Client: An exposed tyrosine sits among the helices of my target, a phage minor head protein from Elizabethkingia. I have a 79-residue minibinder for that site.

Target: MNSQRDIFLALHSNYEKKAFRMILKEFRKLLKGIPFDNITMENARHVILLNINEESLRNVMQKVYLTIGLQYGRIVEKAIRKEEKAFRPYGLFSRAFQFFVYNFFRNEGGFMIRSLTETMSTQVMNEMSKGIEQGETLKQMQERVRKTVNKPDFYRWQAMRIARTETTTAMNAAKEIAVDESGLVVEKVWVHGHPKQSRVDHLAMDGRAVAGNENFKLPSGVEMKYPGDKSGGASETINCTCTFSYKPKRDENGRLIFKD

Starting binder: MKKKLSKAEKEEAERIKEELYDFVRVMKKKSIKGITKKELYNLLANLASVLMDFYGLDPDSVDFDDLFEELLDLFFGRR

A model of the two together, with the target as the first chain:
């Protein structure tokens, strides 16, 4: 249990840094493309949303998930194959995870990206309102917007929070899929990540077990397949670093039990 | 400046092509709907980029653009 936590957190730290750099690079590219000289009070939100757009953010997030989840999930698959002395075709995890990423960003991942673009556009509109209250000219307001979006605090905190949150989801989704594709009957056990700001209900989950085909039920009543499962909503997923361990079930002769 | 691929590098590039073909063939078999050509191209490019990194291929040493066009034709063409 503790060794799985330590391995997960060490890899999470490395993958989080990679995710952060990828997301930050994309933000800087998108922000640099904003035509500030064309911004007016009437078009500002539209111009921001056109440039910091959902398609570009979805594309970089797909790449983040593929990068992190395929690497981590192959580590898990390799460990499982060593345990079962594998007779299964190599690569079943990779295909299943690729389809997870495709479906995820057409469905569940879209709300996160929309929430981000709405947050950033609202911050710009709030700054423009301040400029109007101060009697600024159009050019002064354009410069205010330029200064706002170029502050590292405008996008770095968002990139850091997203990187931490999405690395957890990508890693745990990859682990869950790798375990599922193994064909083993397992028990899943919640493993608390011990972040600086710990959620009391996630700490209470530490050590709780469910069957491999079942969801964890959190104290709030929310069900999650794994830590970071987006069905848990923002309150149960943002800045989470929890994981799960798996325990293969064995028969009375010590042999692994496989799903039908 | 492009490098010539070693035998091992050619084998890894072929493995990537096979994984991309398998992915698109399964998408077509599952009758995936609503994806645009641009969306599928971007997904394939991202998958190729990640797979090249996994196999240690220099992204500048291999050009998959013709393959991507073939895969788009495979997916969007008549059954």
């Amino acid at each position: 249990m503790n060794s799985q936590r330590d391995i997960f957190l060490a890899l999470h730290s490395n993958y989080e840094k990679k995710a952060f750099r990828m997301i930050l690079k994309e933000f800087r590219k998108l922000l640099k493309g904003i035509p500030f000289d064309n911004i007016t009070m009437e078009n500002a939100r539209h111009v921001i949303l056109l440039n910091i757009n959902e398609e570009s953010l979805r594309n970089v997030m797909q790449k983040v998930y593929l990068t992190i989840g395929l690497q981590y999930g192959r580590i898990v698959e390799k460990a499982i194959r060593k345990e079962e002395k594998a007779f299964r075709p190599y690569g079943l995890f990779s295909r299943a995870f690729q389809f997870f990423v495709y479906n995820f960003f057409r469905n569940e991942g879209g709300f996160m990206i929309r929430s981000l673009t709405e947050t950033m556009s609202t911050q710009v509109m709030n700054e423009m309102s301040k400029g109007i209250e101060q009697g600024e000219t159009l050019k002064q307001m354009q410069e205010r917007v330029r200064k706002t979006v170029n502050k590292p605090d405008f996008y770095r905190w968002q990139a850091m929070r997203i990187a931490r949150t999405e690395t957890t989801t990508a890693m745990n989704a990859a682990k869950e899929i790798a375990v599922d594709e193994s064909g083993l009957v397992v028990e899943k056990v919640w493993v608390h990540g011990h972040p600086k700001q710990s959620r009391v209900d996630h700490l209470a989950m530490d050590g709780r077990a469910v069957a491999g085909n079942e969801n964890f039920k959190l104290p709030s009543g929310v069900e999650m397949k794994y830590p970071g499962d987006k069905s848990g909503g923002a309150s149960e997923t943002i800045n989470c670093t929890c994981t799960f361990s798996y325990k293969p079930k064995r028969d009375e002769n010590g042999r692994l039990i496989f799903k039908d | 400046m492009k490098k010539k691929l070693s035998k091992a590098e050619k084998e890894e590039a072929e493995r990537i092509k096979e994984e991309l073909y398998d992915f698109v063939r399964v998408m077509k078999k599952k009758s995936i709907k609503g994806i645009t050509k641009k969306e599928l191209y971007n997904l394939l490019a991202n998958l190729a980029s990640v797979l090249m990194d996994f196999y240690g291929l220099d992204p500048d040493s291999v050009d998959f653009d013709d393959l991507f066009e073939e895969l788009l034709d495979l997916f969007f063409g008549r059954r």

How do they meet?

Consultant: All structures and binding effects here come from computational prediction, not laboratory measurement. That tyrosine, target Y102, lies against binder M27, I32, I35 and L43. The binder's first helix covers target F99, and its second runs along target K63, L66 and T67. Salt bridges surround this patch.

Client: Quick question: does S49M make the binder bind better?

Consultant: No, predicted binding drops sharply. S49, on the second helix, only grazes target K63. With methionine, no reliable complex emerges, which that slight contact hardly explains. The start remains the reference, our best design so far.

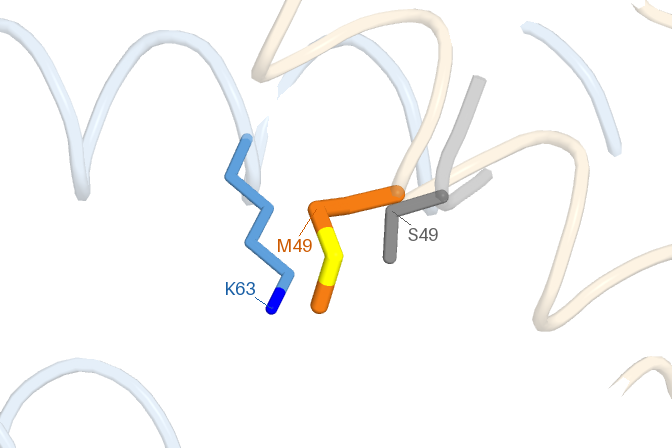
S49M beside target K63, with the old side chain gray, the new one orange and target residues blue. In every panel, a dashed line is a polar contact in that particular model; the description keeps to bonds found in a majority of the models.

Client: Is G34Q/L47V/D53L likely to make it stickier?

Consultant: No, it is predicted to be far less sticky, with no dependable placement. In the reference, the backbone of loop residue G34 hydrogen-bonds to target R106, L47 rests against target L66 and Q98, and D53 pairs with target K18. Disturbing any of these could be responsible.

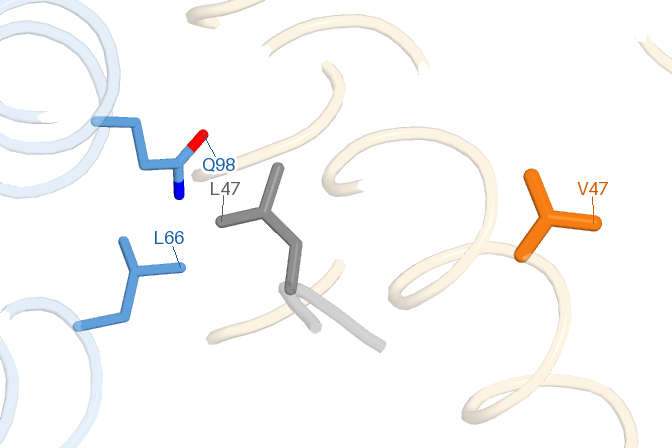
L47V, overlaid on the reference pose, with target L66 and Q98.

Client: What consequence does E39V/L47Y have?

Consultant: Modelled binding becomes much weaker, and the pose is uncertain. Valine cannot keep E39's salt bridge to target R106, while tyrosine adds bulk beside target L66. This variant cannot separate the two effects.

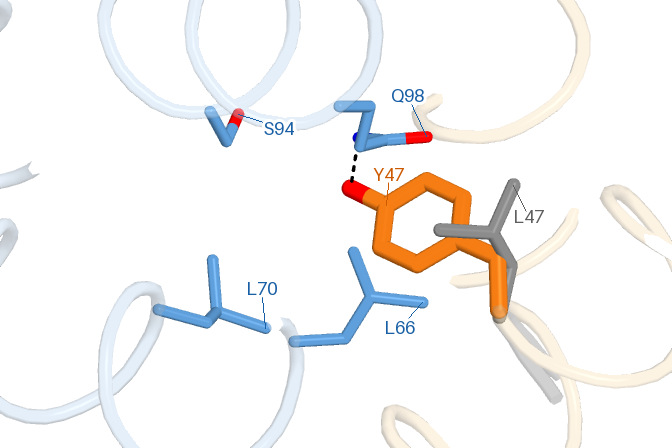
L47Y with target L66, L70, S94 and Q98.

Client: Does the V50F variant bind more tightly than the reference?

Consultant: No, far less tightly in the prediction. V50, on the second helix, sits against target L66 and T67. Phenylalanine leaves no convincing fit, suggesting too little room for a ring.

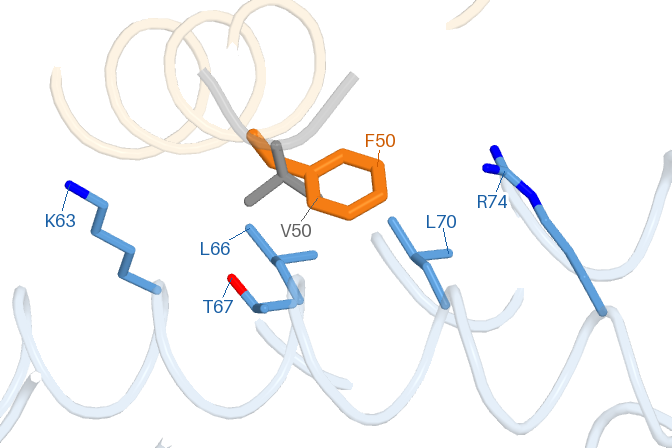
V50F with target K63, L66, T67, L70 and R74.

Client: Does S49D improve binding?

Consultant: Yes, predicted binding rises greatly. Where serine merely brushes target K63, aspartate forms a salt bridge. Since methionine fares badly here, the likely benefit is a short acid meeting the lysine's positive charge. Binder E19 also gains a backbone hydrogen bond with target R95. This variant becomes the reference.

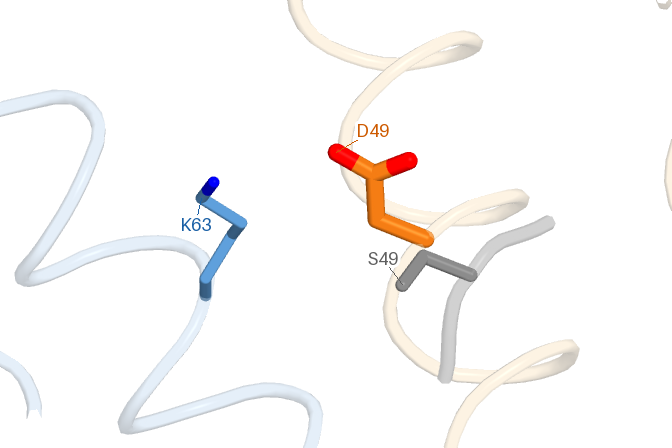
S49D beside target K63.

Client: Is V26Y/K33E/N46E likely to be stickier?

Consultant: No, it is expected to be much less sticky, and its position is unresolved. In the reference, V26 touches target F99, loop residue K33 skims target Y102 and R106, and N46 hydrogen-bonds to target Q62 while lying against K63. Glutamate cannot donate hydrogen bonds as asparagine does, which is one possible cause.

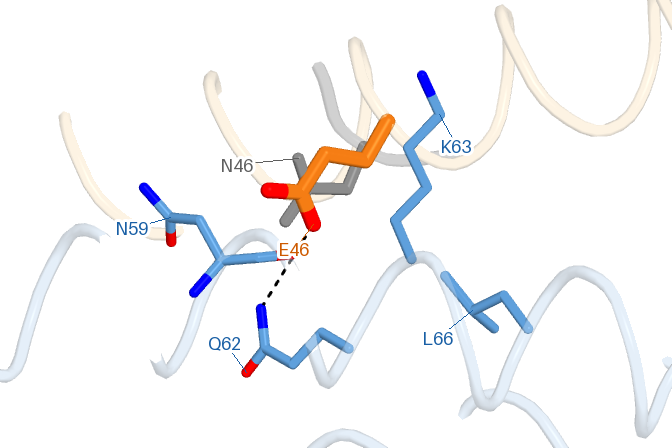
N46E with target N59, Q62, K63 and L66.

Client: What does D22F/N46T do to binding?

Consultant: Computed binding becomes far weaker, without a trustworthy pose. Phenylalanine removes the first-helix charge that pairs with target R95, and the shorter, branched threonine may not reach target Q62 as N46 does.

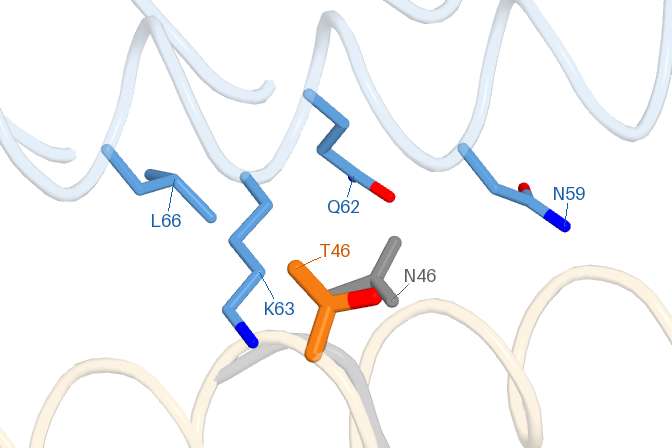
N46T with target N59, Q62, K63 and L66.

Client: Does E19L/L47Y bind more tightly than the reference?

Consultant: No, it is predicted to bind less tightly. Y47 keeps leucine's contacts with target L66 and Q98, drops F93, and adds hydrogen bonds to S94 and Q98. However, binder L19 gives up glutamate's packing against target L92 and its salt bridge and backbone hydrogen bond with R95. Those losses may outweigh the new bonds.

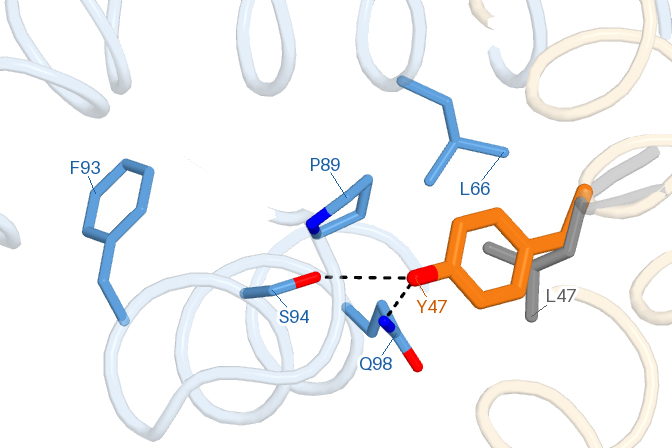
L47Y with target L66, P89, F93, S94 and Q98.

Client: Does N46Y/L47A make it bind better?

Consultant: No, modelled binding is far worse, and no clear arrangement appears. Tyrosine may crowd the spot where N46 bonds to target Q62, while alanine removes most of the side chain that meets target L66, F93 and Q98.

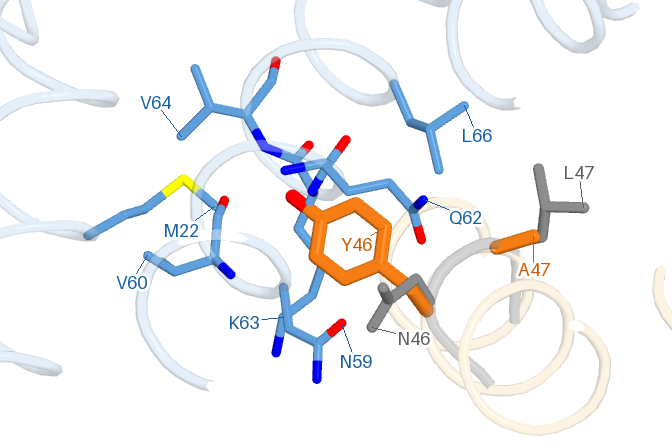
N46Y/L47A, overlaid on the reference pose, with target residues including N59, Q62, K63 and L66.

Client: Is E19Y/E39W/V50N likely to make it stickier?

Consultant: No, the prediction is far less sticky, with no credible complex. Aromatic rings replace the acids that pair with target R95 and R106, and a polar amide replaces valine beside hydrophobic target L66. Each swap could hurt.

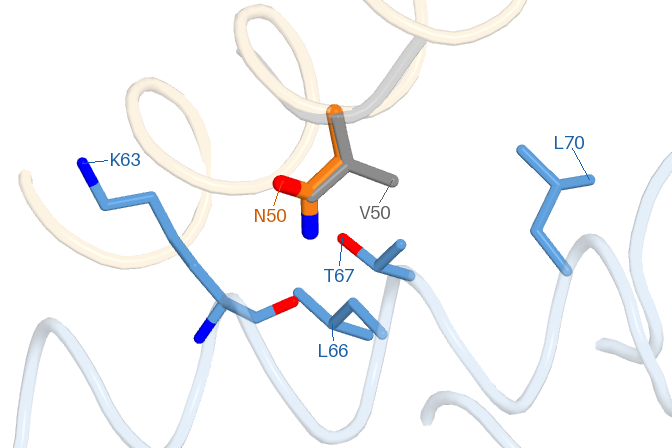
V50N, overlaid on the reference pose, with target K63, L66, T67 and L70.

Client: What consequence does K38R have?

Consultant: Predicted binding becomes much weaker. Arginine keeps this second-helix position's salt bridge to target E55, so the local contact does not explain it. Elsewhere, binder E19 loses its bonds to target R95, and binder F54 leaves target L70. Even a conservative swap can apparently disturb distant contacts.

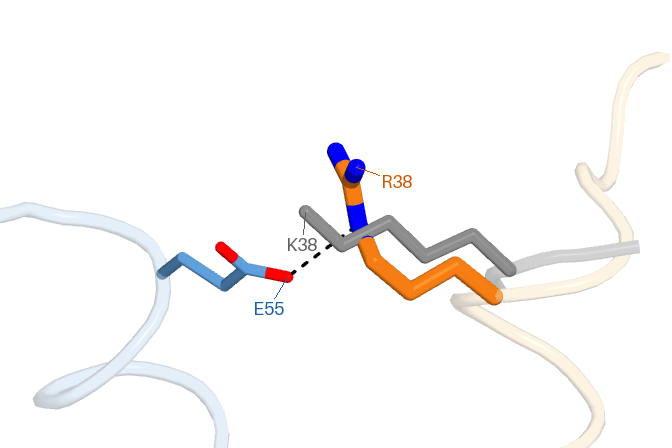
K38R beside target E55.

Client: Does the K33Q/N46Q variant bind more tightly?

Consultant: No, far less tightly as modelled, with no settled pose. K33 has only glancing contacts, so suspicion falls on N46Q, whose extra carbon could misplace the amide that bonds to target Q62. Neither swap is isolated, though.

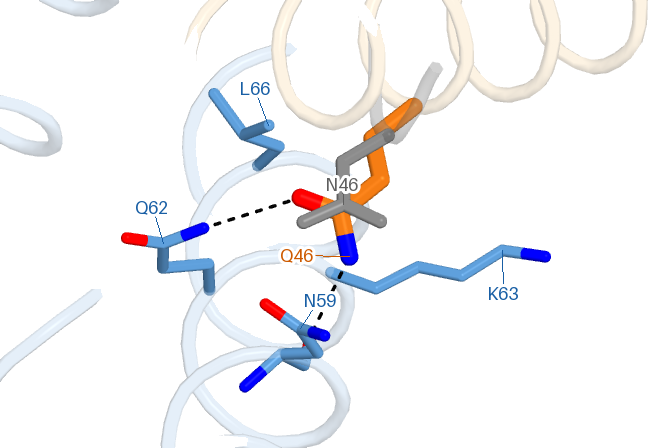
N46Q with target N59, Q62, K63 and L66.

Client: Does K17E/V26F/V50A make it bind better?

Consultant: Yes, predicted binding goes up. F26 keeps valine's contact with target F99 and also reaches R95. Binder A50 still meets target L66 and T67, though no longer K63. Binder position 17 has no steady contact before or after. Meanwhile, binder E19 switches from target R95 to R74, and binder M27 and I32 gain contacts with target Y102 and F99, respectively. Broader coverage of the aromatic patch may help, but no single swap earns the credit. All three enter the reference.

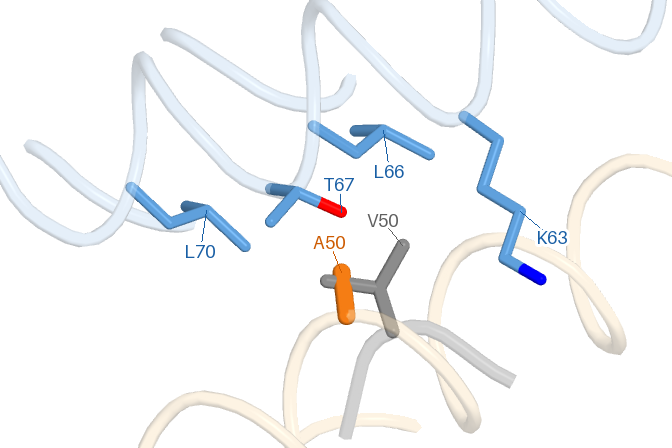
V50A with target K63, L66, T67 and L70.

Client: Is K38R/N42K/N46A likely to be stickier?

Consultant: No, it is computed to be far less sticky. R38 still pairs with target E55, and binder position 42 stays marginal. A46 touches target K63 but loses asparagine's hydrogen bonds to N59 and Q62. That looks costly, yet K38R does badly alone, so alanine cannot take all the blame.

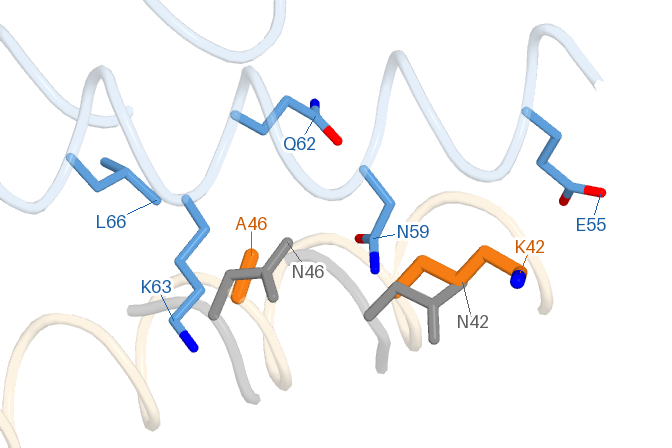
N46A and N42K with target E55, N59, Q62, K63 and L66.

Client: What consequence does D22E/F23M/L43F have?

Consultant: Essentially none; predicted binding stays about the same. L43 touches target Q62 and Y102, whereas F43 meets Q62, L66, V101 and F105 in a shifted pose. Binder M23 keeps target Q98 but trades F99 for F97 and V101, and binder E22 loses the salt bridge to target R95. Gains and losses may cancel, and the reference stands.

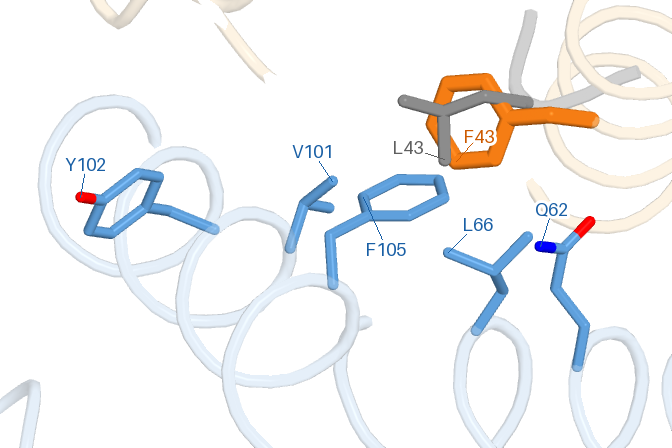
L43F with target Q62, L66, V101, Y102 and F105.

Client: Does L43T/N46Y/L51Q bind more tightly than the reference?

Consultant: No, it is expected to bind far less tightly, and cannot be placed reliably. Threonine offers target Y102 less hydrophobic surface, tyrosine removes the amide bonded to target N59 and Q62, and glutamine adds polarity where L51 brushes target L70 and R74. Any of these could contribute.

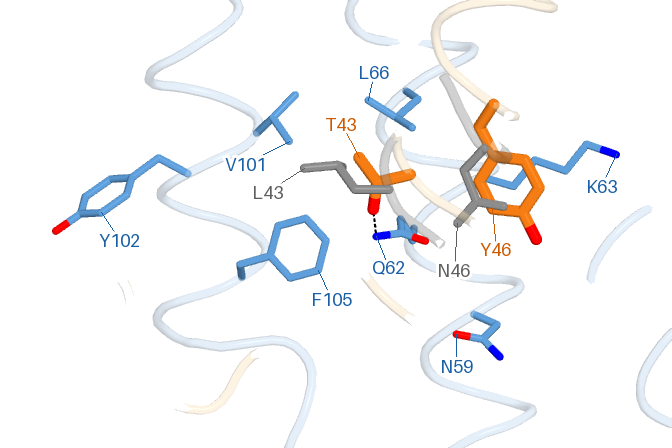
N46Y and L43T with target residues including N59, Q62, K63 and Y102.

Client: Does I35V/L43F make it bind better?

Consultant: Yes, modelled binding goes up. V35, in the loop, retains isoleucine's contact with target Y102. F43 keeps leucine's contacts with target Q62 and Y102 and adds L66, Q98 and V101. The ring plausibly fills space between the target helices, although I35V may contribute. Both swaps are kept.

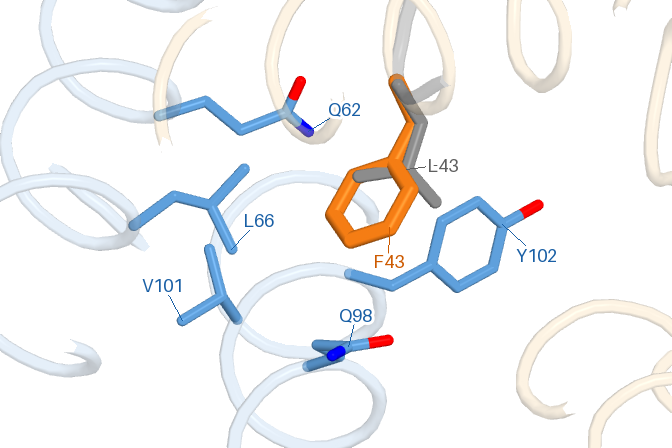
L43F with target Q62, L66, Q98, V101 and Y102.

Client: Which design is best overall?

Consultant: The one carrying K17E/V26F/I35V/L43F/S49D/V50A. It has a confidently modelled interface and is predicted to bind far better than the start.

Final binder: MKKKLSKAEKEEAERIEEELYDFVRFMKKKSIKGVTKKELYNFLANLADALMDFYGLDPDSVDFDDLFEELLDLFFGRR

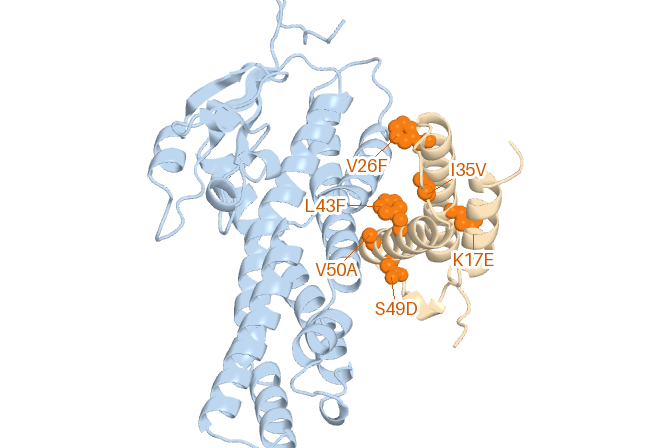
The whole final complex, with the target pale blue, the binder pale orange and side chains that differ from the start as orange spheres.

Client: What does this target want from a binder?

Consultant: The predictions favor a hydrophobic center, with binder F23, F26, M27, I32 and V35 covering target F99 and Y102, and binder F43 and L47 reaching target L66 and Q98. Binder position 50 appears to need something small, such as alanine or valine. Asparagine suits position 46, bonding to target N59 and Q62. Every variant replacing it fares much worse, although each carries other swaps too.

Around that center, they favor complementary charges. Binder D49 against target K63 has the clearest support, from a single swap. Binder E19, E39 and D53 pair with target R74, R106 and K18, respectively, and binder K38 with target E55.

In the binder, they argue against methionine at 49, phenylalanine at 50 and arginine at 38, each harmful alone. Less directly, they discourage replacing N46 or L47, or trading the salt-bridging acids for hydrophobic side chains.